A binder to this site on a four-helix bundle protein from a Flavobacteriales bacterium faces a mixed chemical problem. Leucine, isoleucine and methionine side chains lie between serine-rich loops and a helix studded with arginine and lysine, so one small surface must meet nonpolar, polar and charged groups together. The binder is a 64-residue miniprotein with two helices. All structures here are modeled, and all effects on binding are estimates that no experiment has tested.

Target sequence: MSQERLDAFNGFCVEEPNEPYGSISSYRDLIIWQHSMDTTEMVYEFAALLPNEERFGLVSQMCRAAVSMPANIAEGCGRGTSSDRQLLSYLRITRGSLYELETHLELARRLYRKLRLDPTPITTRLTSIARMLNRMISKIEARYETLHKDRGGR

Starting binder sequence: SRADLTPEEIEEEIAFTRRMIQESKEEIEATRKKGDSEENLQKVEELQNFINLLKLILAALQAQ

The predicted pose of the binder on its target:
């Protein structure tokens, strides 16, 4: 497949700097979704290093947590879920899956020290995703707190 | 749920989302005035990602 066709998959901005904030038309254009997809791919590669005994244990749990991140970002943006309250719920689920995945990666490192597993490339990306999630969640929570006070009346 | 929202409630959600977009744009401007430290550039990127997410929500609300 040519690079021009891969670039066309991201719209028509193949050689010029893309202005993603002016061309957002789907959750696929969101950097947080794209990074979550990349991270999931890395998790599958990492999980393949674990012993077969973990196929239905840490491997299954780790990959499930990873897949949940981009899936819940996409659900939060769906037409049937389009309110700020519903978005907040999906972002919180995404953050929960992120923390779960971090725990699974640390467990894999501790339980299989002799394999010398290095989850750092994954945890570096998870830190970036967590920063975005925490900012988004905090902004929505703060706005709802302000709105609630204004509507509470006296 | 969205299925339970009245037209008035939908308009309130639209206004709420628009205010968050505007406040985030203002925060980007304020952050840029502080200089281009790595922390400030990261904050601007995070806020731009939030605005993009809110634009998707706004479009879905307006299609109601």
């Amino acid at each position: 497949m040519s690079q021009e066709r891969l670039d066309a998959f991201n719209g028509f901005c193949v050689e010029e700097p893309n202005e993603p904030y002016g061309s957002i038309s789907s959750y696929r254009d969101l950097i947080i979704w794209q990074h979550s997809m990349d991270t999931t791919e890395m998790v599958y590669e990492f999980a393949a290093l674990l012993p077969n005994e973990e196929r239905f244990g840490l491997v299954s749990q780790m990959c499930r947590a990873a897949v949940s991140m981009p899936a819940n970002i996409a659900e939060g943006c769906g037409r049937g879920t389009s309110s700020d309250r519903q978005l907040l719920s999906y972002l919180r689920i995404t953050r929960g899956s992120l923390y779960e995945l971090e725990t699974h990666l640390e467990l894999a490192r501790r339980l299989y020290r002799k394999l010398r597993l290095d989850p750092t490339p994954i945890t570096t990306r998870l830190t970036s995703i967590a920063r975005m999630l925490n900012r988004m969640i905090s902004k929505i929570e703060a706005r709802y707190e302000t709105l609630h006070k204004d509507r509470g009346g006296r | 749920s969205r299925a339970d929202l009245t037209p008035e409630e939908i308009e309130e959600e639209i206004a709420f989302t628009r205010r968050m977009i505007q406040e985030s744009k203002e925060e980007i401007e304020a952050t840029r005035k502080k200089g281009d430290s790595e922390e400030n550039l990261q904050k601007v990127e995070e806020l731009q990602n939030f605005i993009n997410l809110l634009k998707l929500i706004l479009a879905a609300l307006q299609a109601q």

Each variant is made from, and compared with, the best design so far, called the template.

The first variant carries L47Y, in binder helix 2, where the leucine rests against target R135. Predicted affinity falls sharply. The tyrosine keeps that contact and adds a hydrogen bond to R135, but binder E27 loses its salt bridge to target K139. The larger ring may disturb its surroundings more than the new bond can repay.

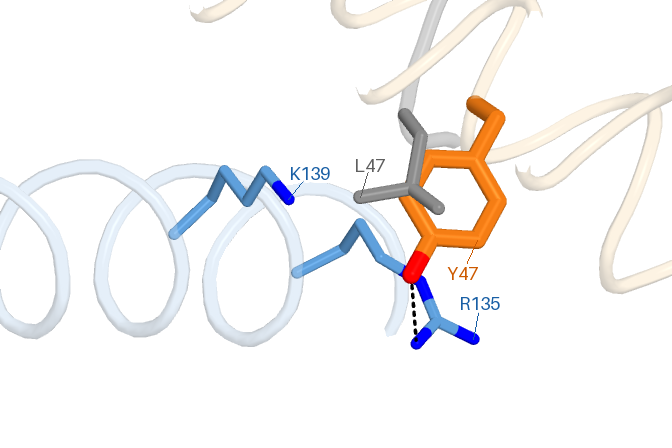
L47Y beside target R135 and K139, with the old side chain gray, the new one orange and target residues blue. These views use one predicted model apiece and draw its polar contacts as dashes; a bond that most other predictions lack is treated as absent in the text.

In Q42E/L56R/A63D, Q42 originally hydrogen-bonds to target R131, L56 lies against target I24, S25, S26, L30 and C77, and A63 has no steady partner. The calculation strongly disfavors the variant and cannot place it reliably on the target. A charge in the partly nonpolar niche of L56 is a plausible cause, though the mutations are not separated.

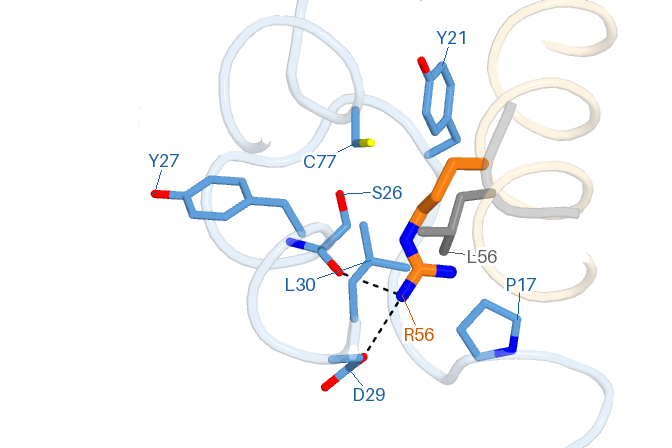
L56R with target S26, Y27, D29, L30 and C77.

L56N alters that same leucine alone. It scores far below the template. The asparagine only grazes target G22 and S26, and although binder E46 gains a contact with target M132, binder Q42, N49 and N52 lose theirs with target R131, M132 and I24, respectively. A short amide apparently cannot replace the leucine in seating this end of helix 2.

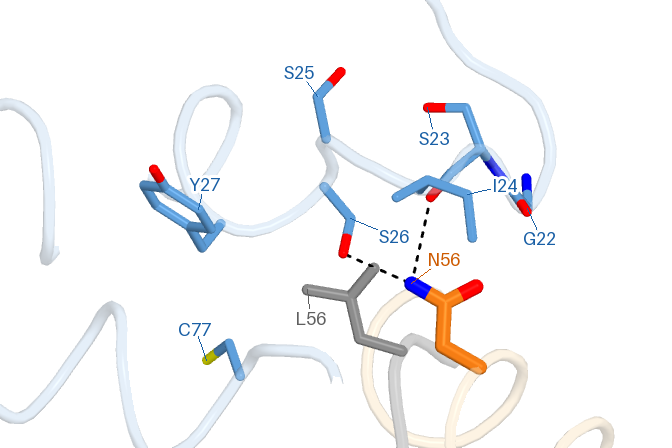
L56N with target G22, I24, S25, S26 and C77.

E13Q neutralizes a helix 1 glutamate that touches target S83 and sits near the like charge of target D84. Predicted affinity drops steeply, and no dependable binding mode emerges. Removing a repulsion would ordinarily help, so the contacts do not explain this result.

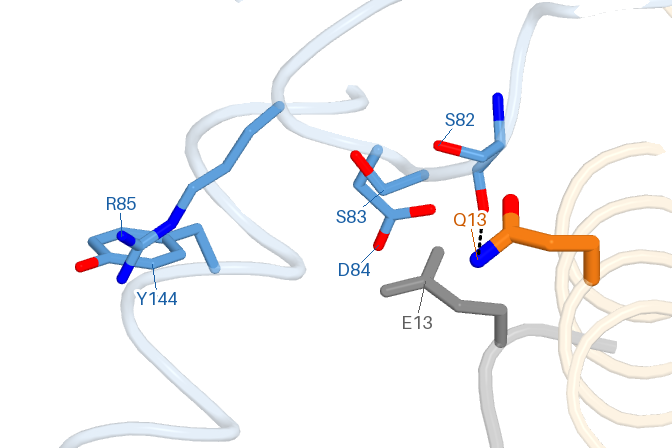
E13Q with target S82, S83, D84 and R85.

E13Y puts an aromatic ring in the same place, next to target S83 and D84. This variant is a much poorer predicted binder, and its placement is uncertain. Since both a similarly sized amide and a large ring do badly, the negative charge itself may matter.

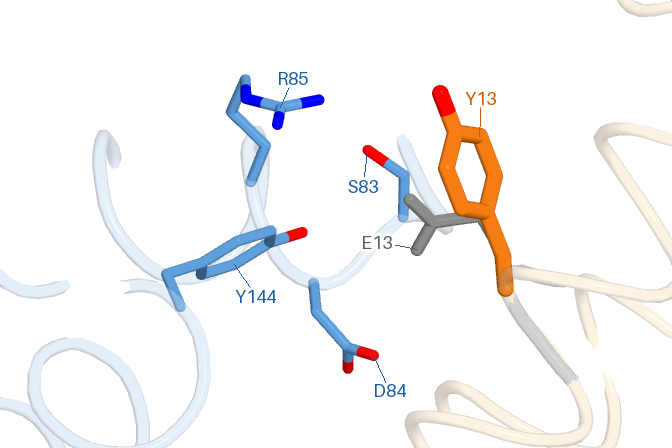
E13Y, laid onto the template's pose, with target S83, D84, R85 and Y144.

R2Y/E9Q/K43I changes a loop arginine touching target S82, a helix 1 glutamate without a steady contact, and a helix 2 lysine lying against target R135. The calculation favors it, and it becomes the template. I43 still touches R135, while Y2 and Q9 have no steady partners. Binder E39 gains a salt bridge to target R131, and binder E46 reaches target M132. Relief of the lysine–arginine repulsion is a reasonable explanation, but no variant isolates it.

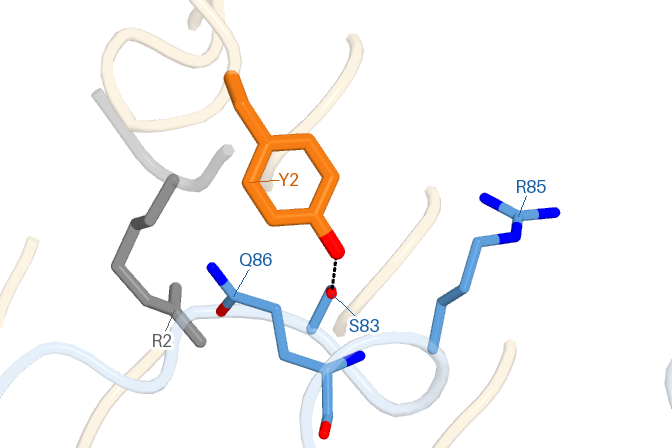
R2Y, with the earlier binder laid onto the variant's pose, near target S83, R85 and Q86.

E39S removes the carboxylate that now pairs with target R131. Predicted affinity is essentially unchanged, and the template keeps E39. The serine makes no lasting contact, but binder Q42 settles against R131 and binder Y2 against target R85. The salt bridge seems dispensable, perhaps because these contacts compensate.

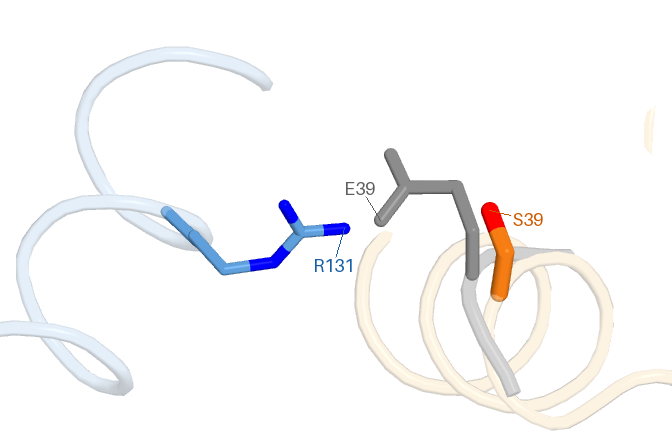
E39S with target R131.

F50I/L53K/I57K alters the nonpolar face of helix 2. F50 contacts target M136, K139 and I140, L53 contacts target C77, L87 and M136, and I57 also meets L87. The variant scores far below the template and has no well-defined pose. Burying lysines against nonpolar side chains, with no countercharge to offset their lost hydration, is the likeliest cost, although F50I may contribute.

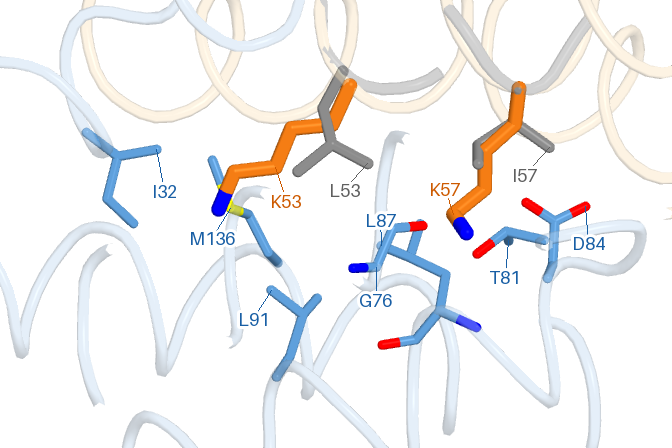
L53K and I57K, laid onto the template's pose, with target I32, L87, L91 and M136.

In F16T/E46M/L47M, the phenylalanine initially lies against target D84, R143, Y144 and L147. E46 forms salt bridges with target R131 and R135 and touches target M132, while L47 touches R135. Predicted affinity rises, and all three mutations are carried forward. The binder shifts: T16 retains only L147, M46 lies along R131, M132 and R135, and M47 stays on R135. Binder Y2 now rests on target S82 and S83, with a backbone-to-backbone hydrogen bond to S82, while binder T17 and R19 release target D84 and R143, respectively. Methionine suits the aliphatic stems of arginines, and the smaller residue 16 may allow the shift, but the credit cannot be divided.

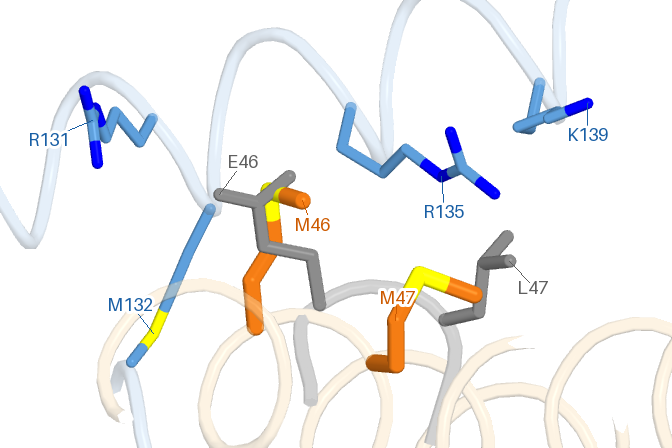
E46M and L47M with target R131, M132, R135 and K139.

M46E/L53F/A60R replaces the methionine on target R131, M132 and R135, the leucine on target L87, M136 and I140, and an alanine that just brushes target T81. The variant is disfavored by the calculation. E46 pairs with R131 alone, F53 keeps the leucine's partners, and R60 hydrogen-bonds to the backbone of target C77 and G78. Binder Y2, however, loses its hold on target S82 and S83, suggesting that added bulk near this target loop unsettles it.

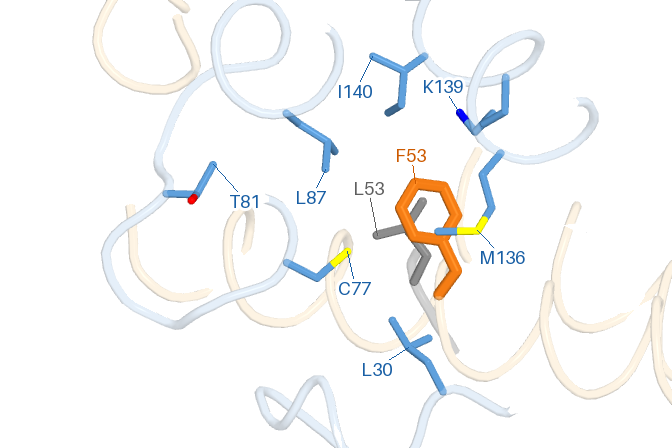
L53F with target C77, L87, M136 and I140.

E13R/M20F/M47K acts on a glutamate that, in the shifted pose, forms salt bridges with target R143 and R151 and touches target L147, still near target D84. Binder M20 and M47 contact target R143 and R135, respectively. Predicted affinity falls a long way, and the complex cannot be modeled with confidence. Both new positive charges would face target arginines, so repulsion is a likely contributor.

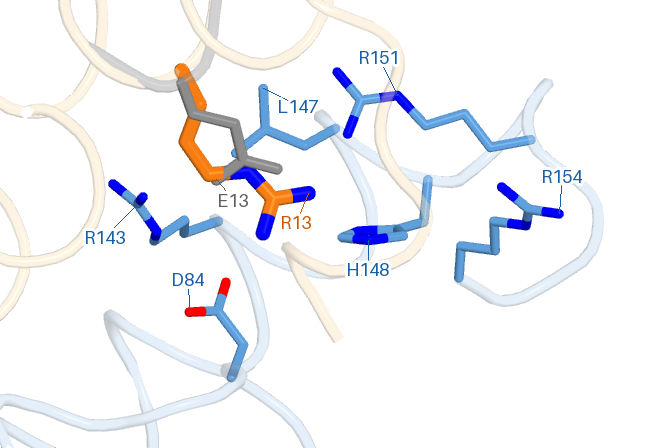
E13R, laid onto the template's pose, with target D84, R143, L147 and R151.

F50L shrinks the side chain lying against target M136, K139 and I140. The variant is a better predicted binder and becomes the template. Of those partners, the leucine keeps only K139, so the gain, which belongs to this mutation alone, is not explained by added contact. A smaller aliphatic group may simply fit more easily than a rigid ring.

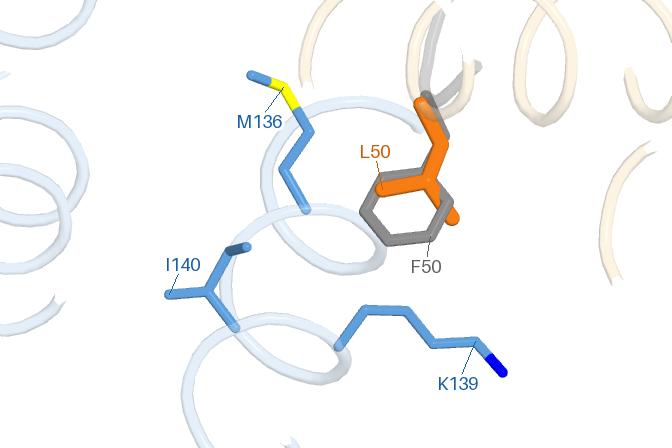
F50L with target M136, K139 and I140.

In Q9L/E13R/K55Y, Q9 starts against target R151, E13 pairs with target R143 and R151, and K55 has no regular partner. The variant scores below the template. L9 loses contact, while R13 hydrogen-bonds to the backbone of target S82 and, through its own backbone, to R143. Y55 reaches target I24, and other contacts appear. These additions probably fail to offset the lost salt bridges and the release of binder Y2 from target S82 and S83.

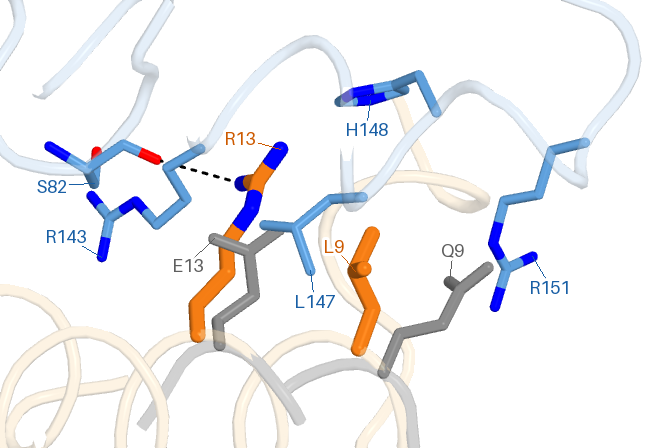
E13R and Q9L with target S82, R143, L147 and R151.

T16M/T17M/E27R changes three helix 1 residues: T16 touches target L147, T17 hydrogen-bonds to target R143, and E27 forms a salt bridge with target R135. It is heavily disfavored by the calculation, which finds no trustworthy arrangement. Charge reversal opposite R135 and loss of the T17 hydroxyl are both plausible causes.

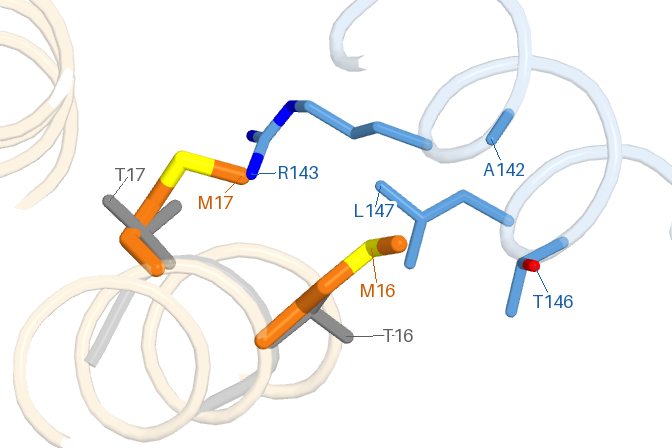
T16M and T17M, laid onto the template's pose, with target A142, R143, T146 and L147.

E27W/M46F/L56V replaces the glutamate paired with target R135, the methionine along target R131, M132 and R135, and the leucine on target S25, S26 and L30. The result is a far poorer predicted binder with no settled pose. Aromatic rings may crowd R135, and valine may be too short for the leucine's niche, but these effects cannot be told apart.

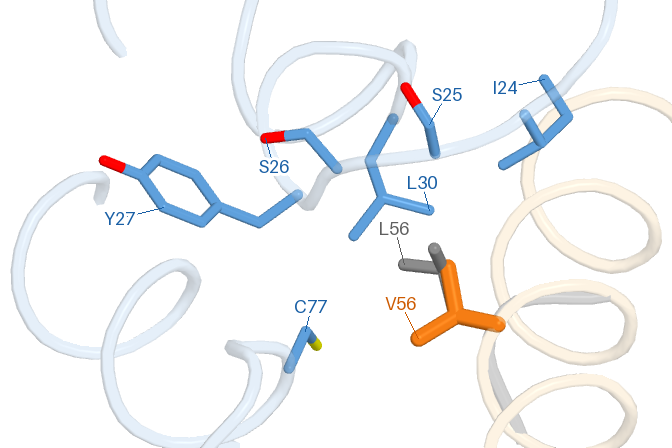
L56V, laid onto the template's pose, with target S25, S26, L30 and C77.

In Y2N/T16V/M46E, the tyrosine initially holds target S82 and S83 and hydrogen-bonds to target D84. T16 touches target L147, and M46 spans target R131, M132 and R135. The variant scores about level with the template and is not adopted. N2 merely touches S82, V16 keeps L147, and E46 keeps the methionine's partners while forming salt bridges to both arginines. Binder Q42 moves its hydrogen bonding from R131 to target S128. Either these positions are tolerant, or gains around residue 46 balance losses at residue 2.

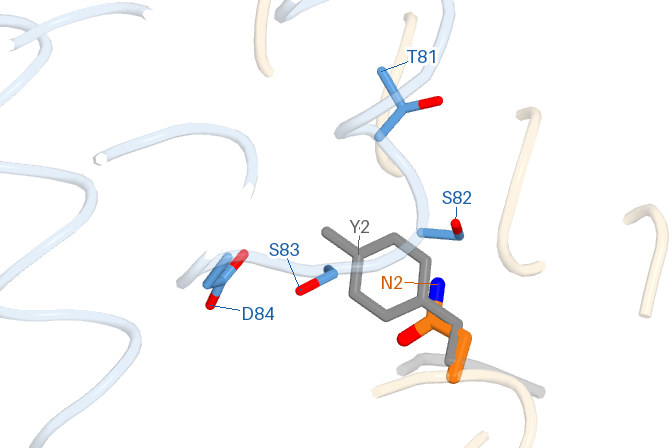
Y2N with target T81, S82, S83 and D84.

L50I exchanges the leucine on target K139 for its isomer. Predicted affinity holds steady, and L50 stays. The isoleucine touches target R135 and M136 as well as K139, without evident benefit. Aliphatic character and moderate size seem to matter more here than branching or breadth of contact.

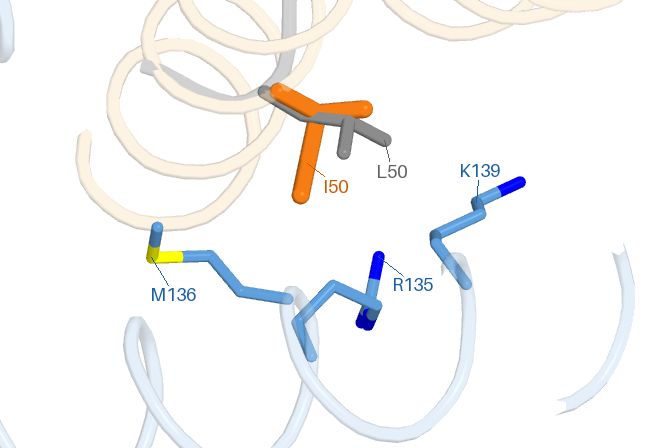
L50I with target R135, M136 and K139.

Y2Q/Q9N/E39Q alters the tyrosine bound to target S82, S83 and D84, the glutamine on target R151, and the glutamate paired with target R131. It scores far below the template. The binder shifts, and none of the new amides keeps a steady contact. Because Y2 and E39 were each replaced in other variants without net cost, the drop may reflect releasing several peripheral contacts at once.

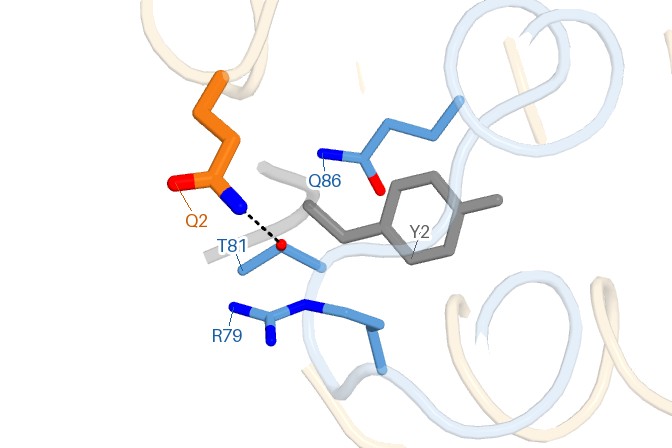
Y2Q, with the earlier binder laid onto the variant's pose, near target R79, T81 and Q86.

E13L/K55M/L56A replaces the glutamate bridging target R143 and R151, a lysine with no steady contact, and the leucine on target S25, S26 and L30. Predicted affinity falls sharply, leaving the binder's position unresolved. Lost charge pairing at residue 13 and lost packing at residue 56 would both agree with earlier variants.

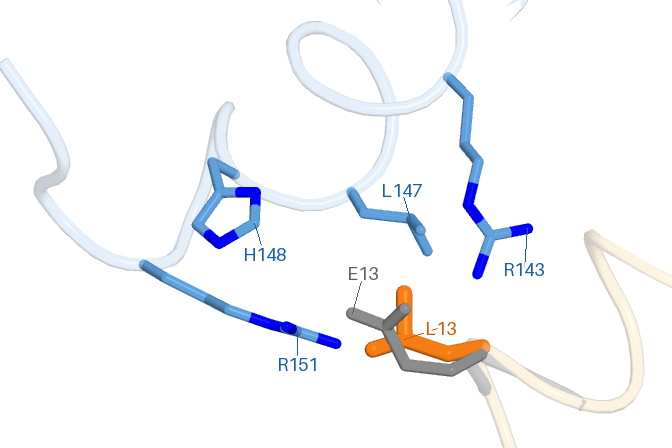
E13L, laid onto the template's pose, with target R143, L147, H148 and R151.

The best design overall is the template established by F50L, which carries R2Y/E9Q/F16T/K43I/E46M/L47M/F50L relative to the start. It scores far above the starting binder, and its interface is predicted with confidence.

Final binder sequence: SYADLTPEQIEEEIATTRRMIQESKEEIEATRKKGDSEENLQIVEMMQNLINLLKLILAALQAQ

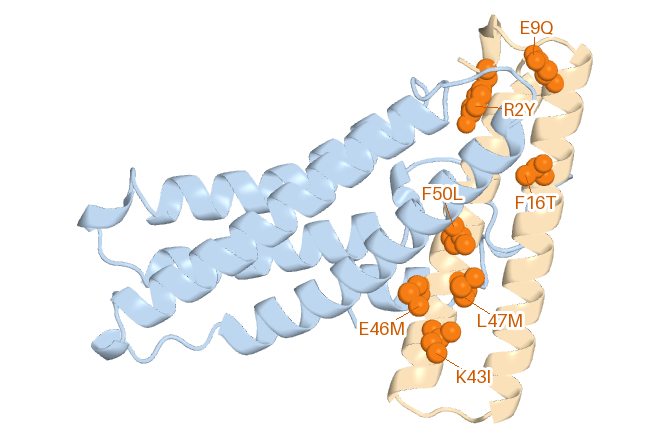
The final complex, with the target pale blue, the binder pale orange and side chains that differ from the start as orange spheres.

The predictions favor a binder whose helix 2 presents medium-sized aliphatic side chains: L53 on target C77, L87, M136 and I140, L56 on target S25, S26 and L30, and leucine or isoleucine, in preference to phenylalanine, at position 50 beside target K139. Along the target's basic helix they favor acidic or neutral partners. Binder E13 pairs with target R143 and R151, and every variant replacing it scores lower. Binder T17 and E27 engage target R143 and R135, respectively, though they were changed only in combinations. Also on the evidence of combinations, isoleucine suits binder position 43, a small residue suits 16, and either methionine or glutamate serves at 46. Binder Y2 holds the target loop at S82, but appears replaceable in some settings.

The predictions argue against positive charges facing the target's arginines, charged residues in the nonpolar patch, a shorter or polar residue at binder position 56, and shedding several edge contacts together. An extra hydrogen bond or a broader contact does not by itself raise predicted affinity, particularly when an existing interaction is lost in exchange.